Student: Which surface of the target, a YcfA-like protein, does this antibody Fv cover? These are the starting sequences.

Target: MSSKLPVVSGLEVIKALAKAGFYRVSQRGSHVKMRHPGGRIAIIPLHDELAPGTLRSILKQAGLSVEELTALLGQTPRKKQ

Starting binder: VH: QVQLQESGPGLVKPSETLSLTCTVSGFSVSSYNWHWVRQAPGKGLEWLGVIYMSGLKFYNTPFTSRLTISVDTSKNQFSLKLSSVTAADTAVYYCARDKKDAFDHWGQGTLVTVSS VL: EIVLTQSPDFQSVTPKEKVTITCRASQSVDEDLHWYQQKPDQSPKLLIKHASTLQSGIPSRFSGSGSGTDFTLTINSLEAEDAATYYCQQNQLSPFTFGQGTKLEIK

Backbone model:
């Protein structure tokens, strides 16, 4: 069982969250705020490569597992672990 | 090569559950994401929902309480259940394969009529 | 929800003419916009994916352009078999949505 996080950019995460119904609300500097109609909020830095801790925080905010994120990223090139 | 075929009862009584199955040939149902789309007579296309390879599901807003999409990998099928149907649910129902965000293969469609 | 508005709703056209159909999104969908053709009593068929990429097996008289909110499907030198209803569709933001359709008729 692999629990390794994919290597992704902030923009790739924003696209994945949009497919899950998160929409952009605002941007402060390099940080994009996204909101889900169900009430969840996620803050995504626009880095070319997100640090693992940052990505884990985003997943917690969004209520998504690593497996669920990987499936949403499958609408863009998949990453191998 | 890839073929999708919808199947299920063509007539459903009001308040009951509409149940459809899409049988996939040529590829594993586990390898793609799958959508249901419908079209009421004389009307446009309406997206109903998606099931991702991971089991993630998203449904169009009017259907969130009534719609269930599921996959049966042993039969290479995915299915739609729509509960509490009314005449407004009369439509041709299509299954579709999602390949890189585009619906590149569609079933032939099946008409479901909701009538007493 | 992203609303896709097509124009025109209906157009009667002569063979060999150039036809242009537009799709406007209520907010940016980047290039995640796709075009489908549906002939009477048939399933939709993918024509153009990601705004401008021609699907395999589709005649080169079909082309697509645009990004963001404004998109165009073009049919150069229309043929009789192109009589159909055309739909744009976005996959940027769930719930995914279709335009209302543009019906083309010949003569």
């Amino acid at each position: 069982m692999s629990s390794k996080l994919p290597v992704v950019s902030g923009l790739e995460v924003i696209k994945a969250l949009a497919k899950a119904g998160f929409y952009r609300v605002s941007q402060r500097g390099s940080h994009v705020k996204m909101r889900h109609p169900g009430g969840r909020i996620a803050i995504i830095p626009l880095h070319d490569e997100l640090a693992p801790g940052t990505l884990r925080s985003i997943l917690k905010q969004a209520g998504l597992s690593v497996e669920e994120l990987t499936a949403l990223l499958g609408q863009t090139p998949r990453k191998k672990q | 090569q890839v073929q999708l075929q919808e199947s299920g009862p063509g007539l459903v009584k009001p308040s009951e559950t509409l149940s459809l199955t899409c049988t996939v040939s040529g590829f594993s149902v586990s390898s793609y994401n799958w959508h249901w789309v419908r079209q009421a007579p004389g009307k446009g296309l309406e997206w109903l929902g998606v099931i991702y390879m991971s089991g993630l599901k998203f449904y169009n807003t009017p259907f969130t309480s009534r719609l269930t999409i599921s996959v049966d990998t042993s039969k290479n099928q995915f299915s739609l259940k729509l509960s509490s149907v009314t005449a407004a649910d009369t439509a041709v129902y299509y299954c579709a394969r999602d390949k890189k965000d585009a619906f590149d293969h569609w079933g032939q469609g099946t008409l479901v009529t909701v009538s007493s | 929800e992203i609303v896709l508005t097509q124009s025109p709703d209906f157009q009667s056209v002569t063979p060999k003419e150039k036809v242009t159909i537009t799709c406007r999104a209520s907010q940016s969908v980047d290039e995640d916009l796709h075009w489908y053709q549906q002939k009477p009593d048939q399933s939709p068929k993918l024509l153009i994916k990601h705004a401008s990429t021609l699907q395999s097996g589709i005649p080169s008289r079909f082309s697509g352009s645009g990004s963001g909110t404004d998109f165009t499907l073009t049919i150069n030198s229309l043929e009789a078999e192109d009589a159909a209803t055309y739909y744009c569709q976005q996959n940027q933001l769930s719930p995914f949505t279709f335009g209302q359709g543009t019906k083309l008729e010949i003569k």

Tutor: It covers two helices and the residues beside them. Binder residues carry VH or VL, target residues have no prefix, and numbering is sequential along each chain. VH Y52 and VH L56 lie against the helix bearing E68, A71 and L72. VH F58, VH D101, VL D32 and CDR-L3 meet the stretch from K15 to Y23. All structures and binding effects here are computed, not measured.

Student: Call the best design so far the template. VH L56, in CDR-H2, rests against E68 and L72. Would you expect VH L56->Y to loosen the hold?

Tutor: Yes, the predicted hold loosens greatly. No reliable pose emerges, so new contacts are unknown. Perhaps tyrosine's ring is too bulky for the space leucine fills.

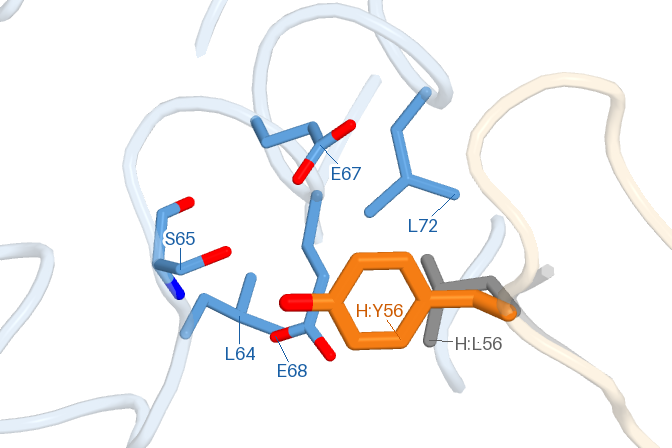
VH L56->Y on the template's pose near E68 and L72, with the old side chain gray, the new one orange and target residues blue. The close-ups each come from a single predicted structure, whose polar contacts are dashed; the description keeps to bonds found in a majority of the models.

Student: What is the expected outcome of combining VH L56->F, VH F58->M, VH D98->T and VL Q92->Y? The leucine touches E68 and L72, the phenylalanine touches A20, the aspartate has no steady contact, and the glutamine grazes K15, A18 and K19.

Tutor: Probably much diminished binding. The variant cannot be placed with confidence. Disturbed hydrophobic packing in CDR-H2 is plausible, but no single edit can be blamed.

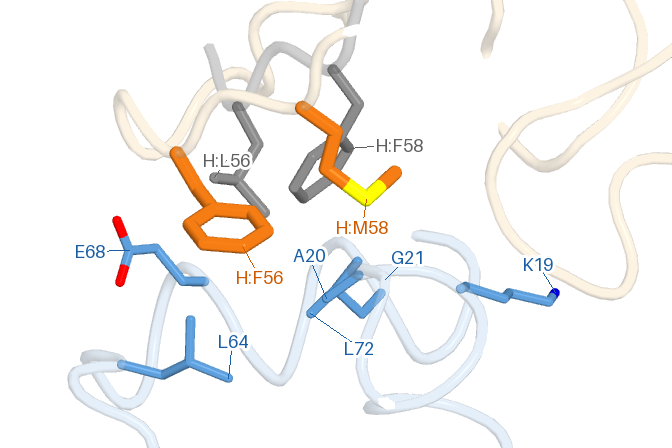
VH L56->F and VH F58->M near A20, E68 and L72.

Student: Does VL Q92->F alone, at that lightly touching CDR-L3 position, make the binder stick better?

Tutor: Yes, predicted binding improves, and this becomes the template. Phenylalanine still only grazes the same three residues. Elsewhere, VH K100 settles against G74, and the salt bridge to K19 passes from VH D101 to VL D32. The ring may suit the nonpolar stems of the lysines, though its contacts don't clearly explain the gain.

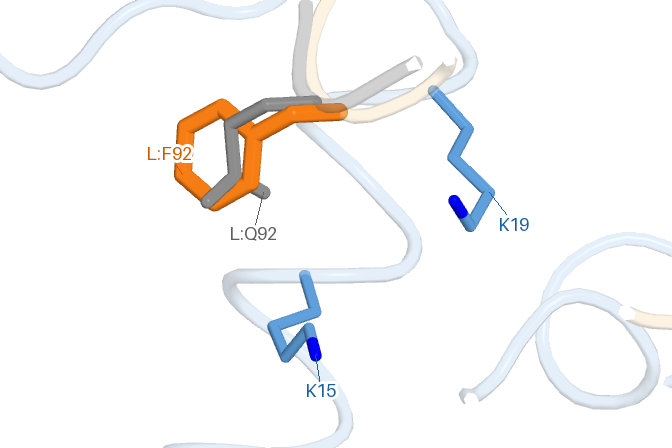
VL Q92->F beside K15 and K19.

Student: Its neighbor VL N91 makes a backbone hydrogen bond to K19. Tell me whether VL N91->S binds better or worse than the template.

Tutor: Worse, by prediction. Serine only brushes K19, which also loses VL D32 and VL F96 while gaining VH D101 and VL S94. VH K100 leaves G74. Since the lost hydrogen bond uses the backbone, asparagine may help by shaping the loop.

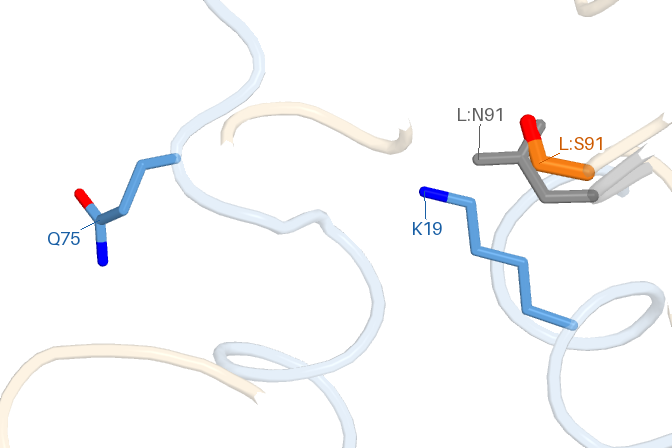
VL N91->S with K19 and Q75.

Student: VH D98, in CDR-H3, has no steady partner on the target. Would you expect VH D98->I to loosen the hold?

Tutor: Yes, the computed hold is far looser, with no dependable pose. Target contacts don't explain this. The aspartate may support its loop through polar interactions that isoleucine cannot make.

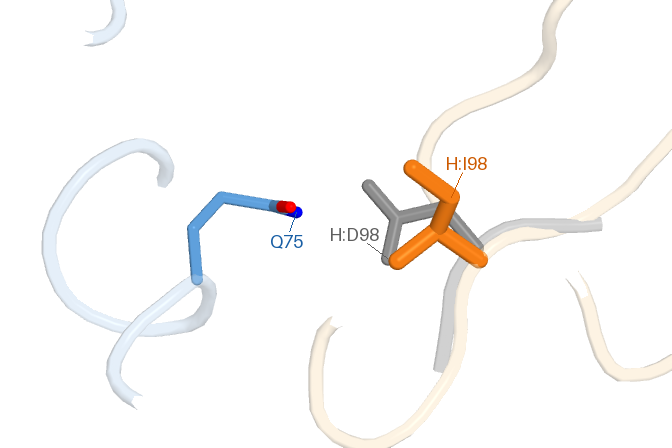
VH D98->I near Q75, laid onto the template's pose.

Student: VH N33, in CDR-H1, just reaches A71. What is the expected outcome of VH N33->Y?

Tutor: Probably much weaker binding. The complex has no trustworthy arrangement. A light contact need not mean spare room, and tyrosine may crowd the end of that helix.

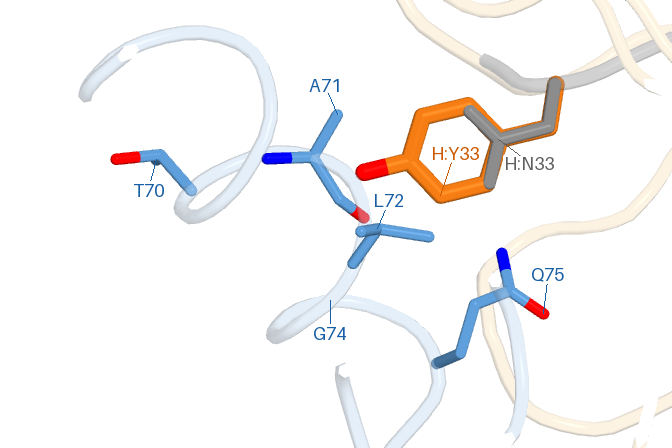
VH N33->Y on the template's pose near A71, L72 and Q75.

Student: Back to VH D98, with no steady contact. Does the smaller, polar replacement VH D98->T make the binder stick better?

Tutor: No, predicted binding is far worse, again without a settled pose. Both threonine and isoleucine remove the charge and branch close to the backbone, and either feature could unsettle CDR-H3.

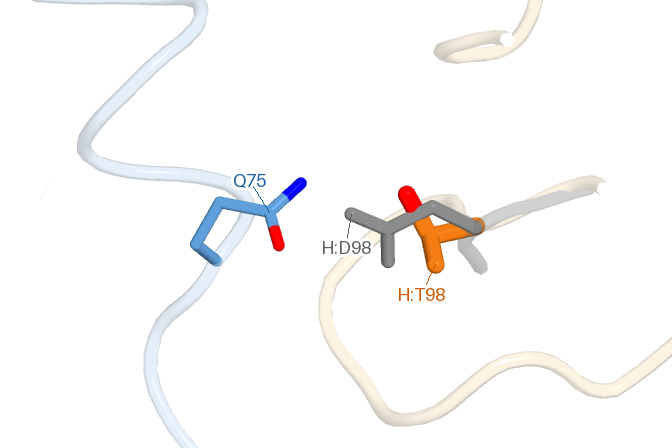
VH D98->T near Q75, shown on the template's pose.

Student: VL S94, in CDR-L3, hydrogen-bonds to A18, backbone to backbone. Is VL S94->D better or worse than the template?

Tutor: Far worse in the prediction, and no pose is convincing. A backbone bond draws the chains close, so a larger, charged side chain may be hard to accommodate.

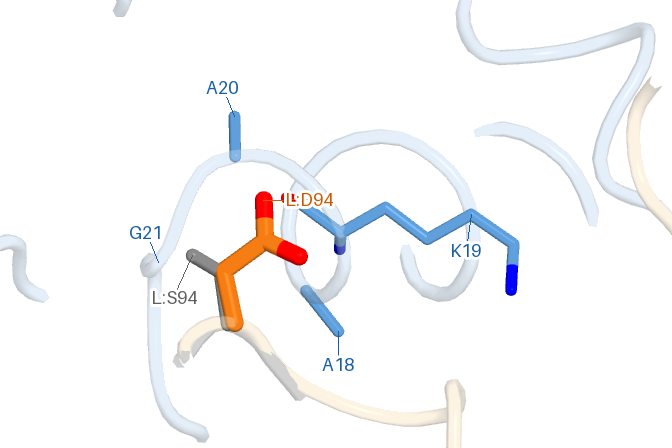
VL S94->D on the template's pose beside A18 through G21.

Student: Would you expect the neutral VL S94->N, at that same A18 contact, to loosen the hold?

Tutor: Yes, the modelled hold loosens sharply. Yet asparagine keeps the A18 bond, leans on K19 and hydrogen-bonds to its backbone, while VH D101 regains its salt bridge. VL L93 loses Y23, however, and VH K100 loses G74. The extra bulk may shift the binder, so charge alone seems not to be the problem.

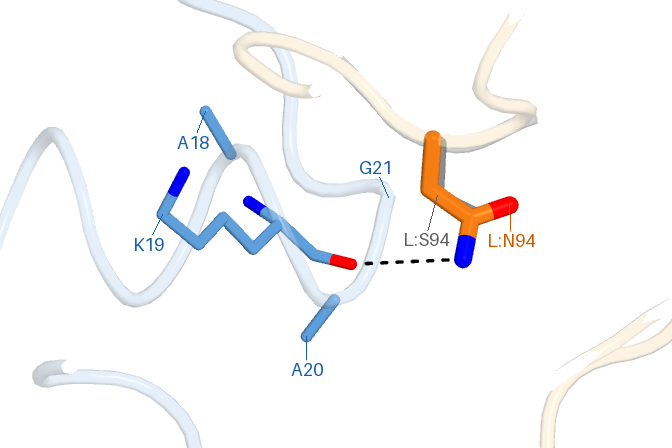
VL S94->N beside A18 and K19.

Student: VL H50, in CDR-L2, makes no consistent contact. What is the expected outcome of VL H50->W?

Tutor: Probably improved binding, and the edit joins VL F92 in the template. Tryptophan lies against T76 and P77, its broad ring likely spanning a gap that histidine cannot. VH N33 gains a hydrogen bond to Q75, VH K100 trades packing on G74 for a bond to its backbone, and VH D101 pairs with K19 again. VH Y52 loses A71.

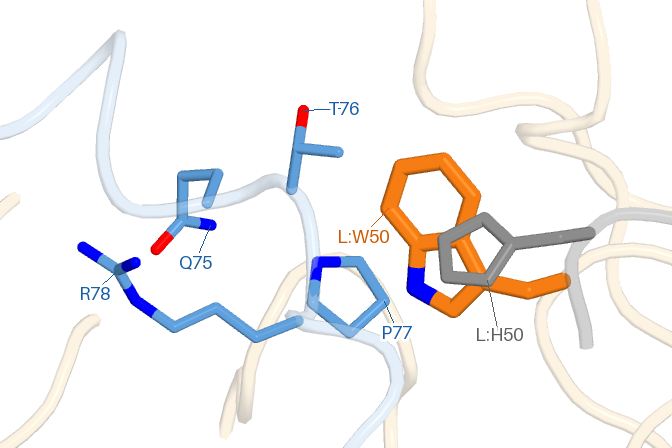
VL H50->W with Q75, T76, P77 and R78.

Student: In this template VL N91 still has its backbone bond to K19. Does VL N91->S make the binder stick better here?

Tutor: No, computed binding is far worse. Serine again only skims K19. VL D32 gains a salt bridge to K15 and VL S94 touches K19, but VH S54 leaves E68, and the bonds from VH D98 to Q75 and VH K100 to G74 disappear. A local change seems to spread across both chains.

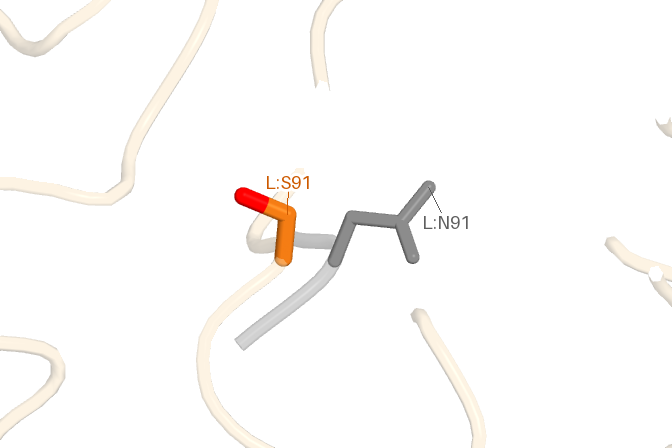
Close-up of VL N91->S.

Student: Take VH L56->K, VL N91->R, VL F92->M and VL S94->V together. The leucine contacts L64, E68 and L72, the next two make backbone bonds to K19, and the serine makes one to A18. Better or worse?

Tutor: Predicted to be far worse, with no credible pose. Lysine beside the target's leucines, arginine near K19 and a branched residue at VL 94 are all possible causes, which this variant cannot separate.

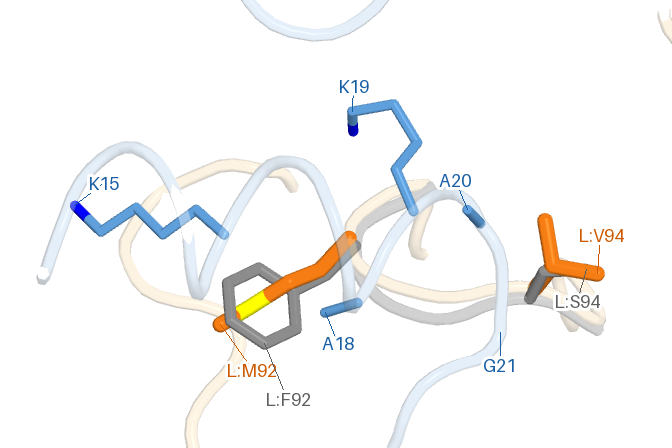
VL F92->M and VL S94->V on the template's pose near K15, A18 and K19.

Student: Would you expect VH S54->I, VH K100->F, VH D101->N and VL L93->F to loosen the hold? The serine touches E68, and the lysine bonds to G74's backbone and touches Q75. The aspartate pairs with K19 and bonds to Q75, while the leucine covers A18, G21 and Y23.

Tutor: Yes, a much looser hold is expected, and the binder's placement is uncertain. Losing the salt bridge or crowding the interface with three bulkier residues could be responsible.

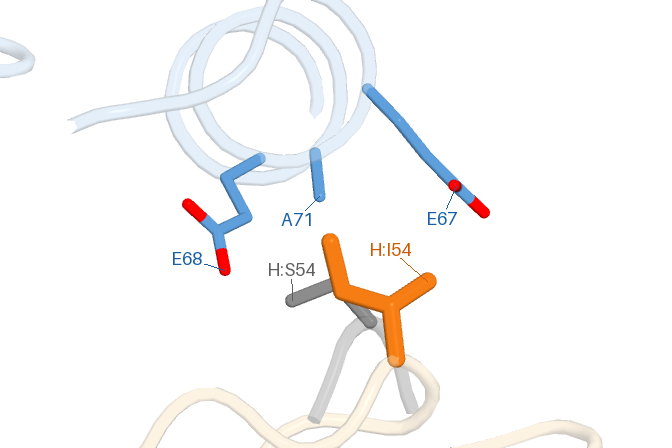
VH S54->I on the template's pose near E67, E68 and A71.

Student: VL S94 still bonds to A18's backbone. What is the expected outcome of VL S94->K?

Tutor: Probably greatly diminished binding, without a reliable pose. Acidic, neutral and basic replacements all fare badly, which suggests that serine's small size matters.

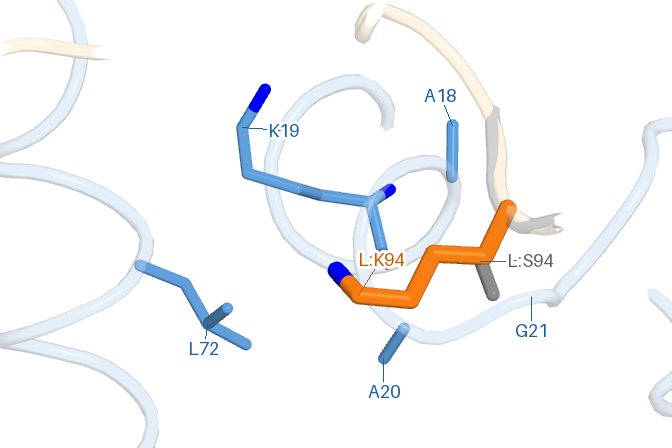
VL S94->K on the template's pose near A18, K19 and L72.

Student: Do VH M53->T, VL D30->Y, VL N91->S and VL F96->W together make the binder stick better? The methionine has no steady contact, and the aspartate, in CDR-L1, forms a salt bridge with K15. The asparagine bonds to K19, and the phenylalanine rests on it.

Tutor: Yes, predicted binding improves, and all four enter the template. VL Y30 lies across L11 and K15 and hydrogen-bonds to R24. VH T53 only grazes A71, as VL S91 and VL W96 do K19. K15 gains a salt bridge from VL D32 and packing from VL F92, and VH Y52 recovers A71, though Q75 loses VH N33, VH Y52 and VH D98.

The tyrosine's reach is a tempting explanation, but no variant isolates it. VL N91->S, unfavorable alone, may be tolerated here or simply outweighed.

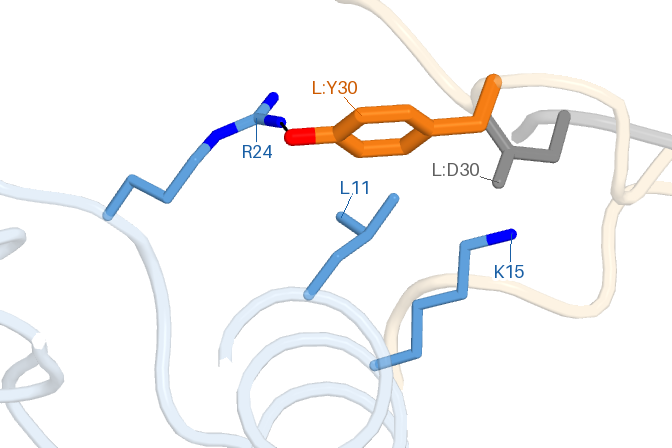
VL D30->Y with L11, K15 and R24.

Student: Consider VH T53->E, VH L56->Q, VL Y30->R and VL D32->A. The threonine grazes A71, the leucine meets E68 and L72, the tyrosine contacts L11, K15 and R24, and the aspartate pairs with K15. Better or worse than the template?

Tutor: Far worse, as computed, with no clear pose. The edits put an acid near the helix carrying E67 and E68, add a base near K15 and R24, and remove a salt bridge and a hydrophobic side chain. Any of these might contribute.

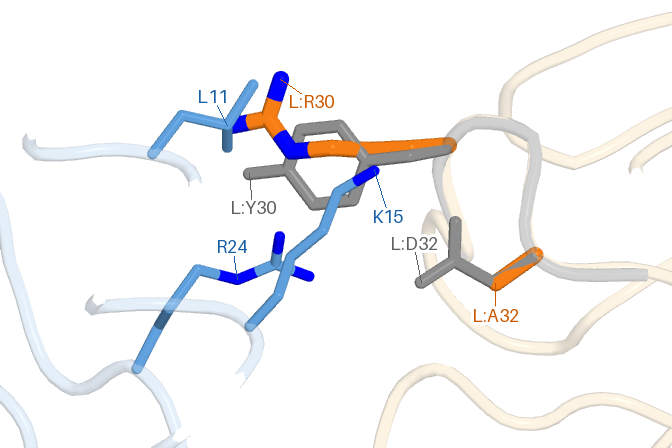
VL Y30->R and VL D32->A on the template's pose near L11, K15 and R24.

Student: Which variant ranks best overall?

Tutor: The one carrying VH M53->T, VL D30->Y, VL H50->W, VL N91->S, VL Q92->F and VL F96->W. It is predicted to bind far better than the start, with a confidently modelled interface.

Its sequence: VH: QVQLQESGPGLVKPSETLSLTCTVSGFSVSSYNWHWVRQAPGKGLEWLGVIYTSGLKFYNTPFTSRLTISVDTSKNQFSLKLSSVTAADTAVYYCARDKKDAFDHWGQGTLVTVSS VL: EIVLTQSPDFQSVTPKEKVTITCRASQSVYEDLHWYQQKPDQSPKLLIKWASTLQSGIPSRFSGSGSGTDFTLTINSLEAEDAATYYCQQSFLSPWTFGQGTKLEIK

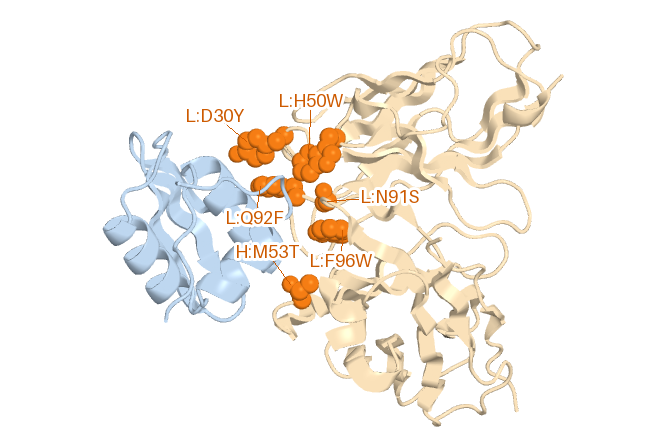
The whole final complex, with the target pale blue, the binder pale orange and side chains that differ from the start as orange spheres.

Student: So what does this target want from a binder?

Tutor: The predictions favor hydrophobic cover around L72 from VH Y52, VH L56 and VH F58, with VH S54 against E68. On the other helix they favor acids, VL D32 for K15 and VH D101 for K19. Around those, the rings of VL Y30 and VL F92 cover L11, I14, K15 and A18, while VL L93 reaches G21 and Y23. Tryptophan is favored at VL 50, although its T76 and P77 contacts are not among the final design's main ones.

They also favor keeping the small VL S94 against A18's backbone, and VH D98 even where it touches little. They argue against tyrosine at VH 33 or VH 56, larger residues at VL 94, and VL N91->S on its own.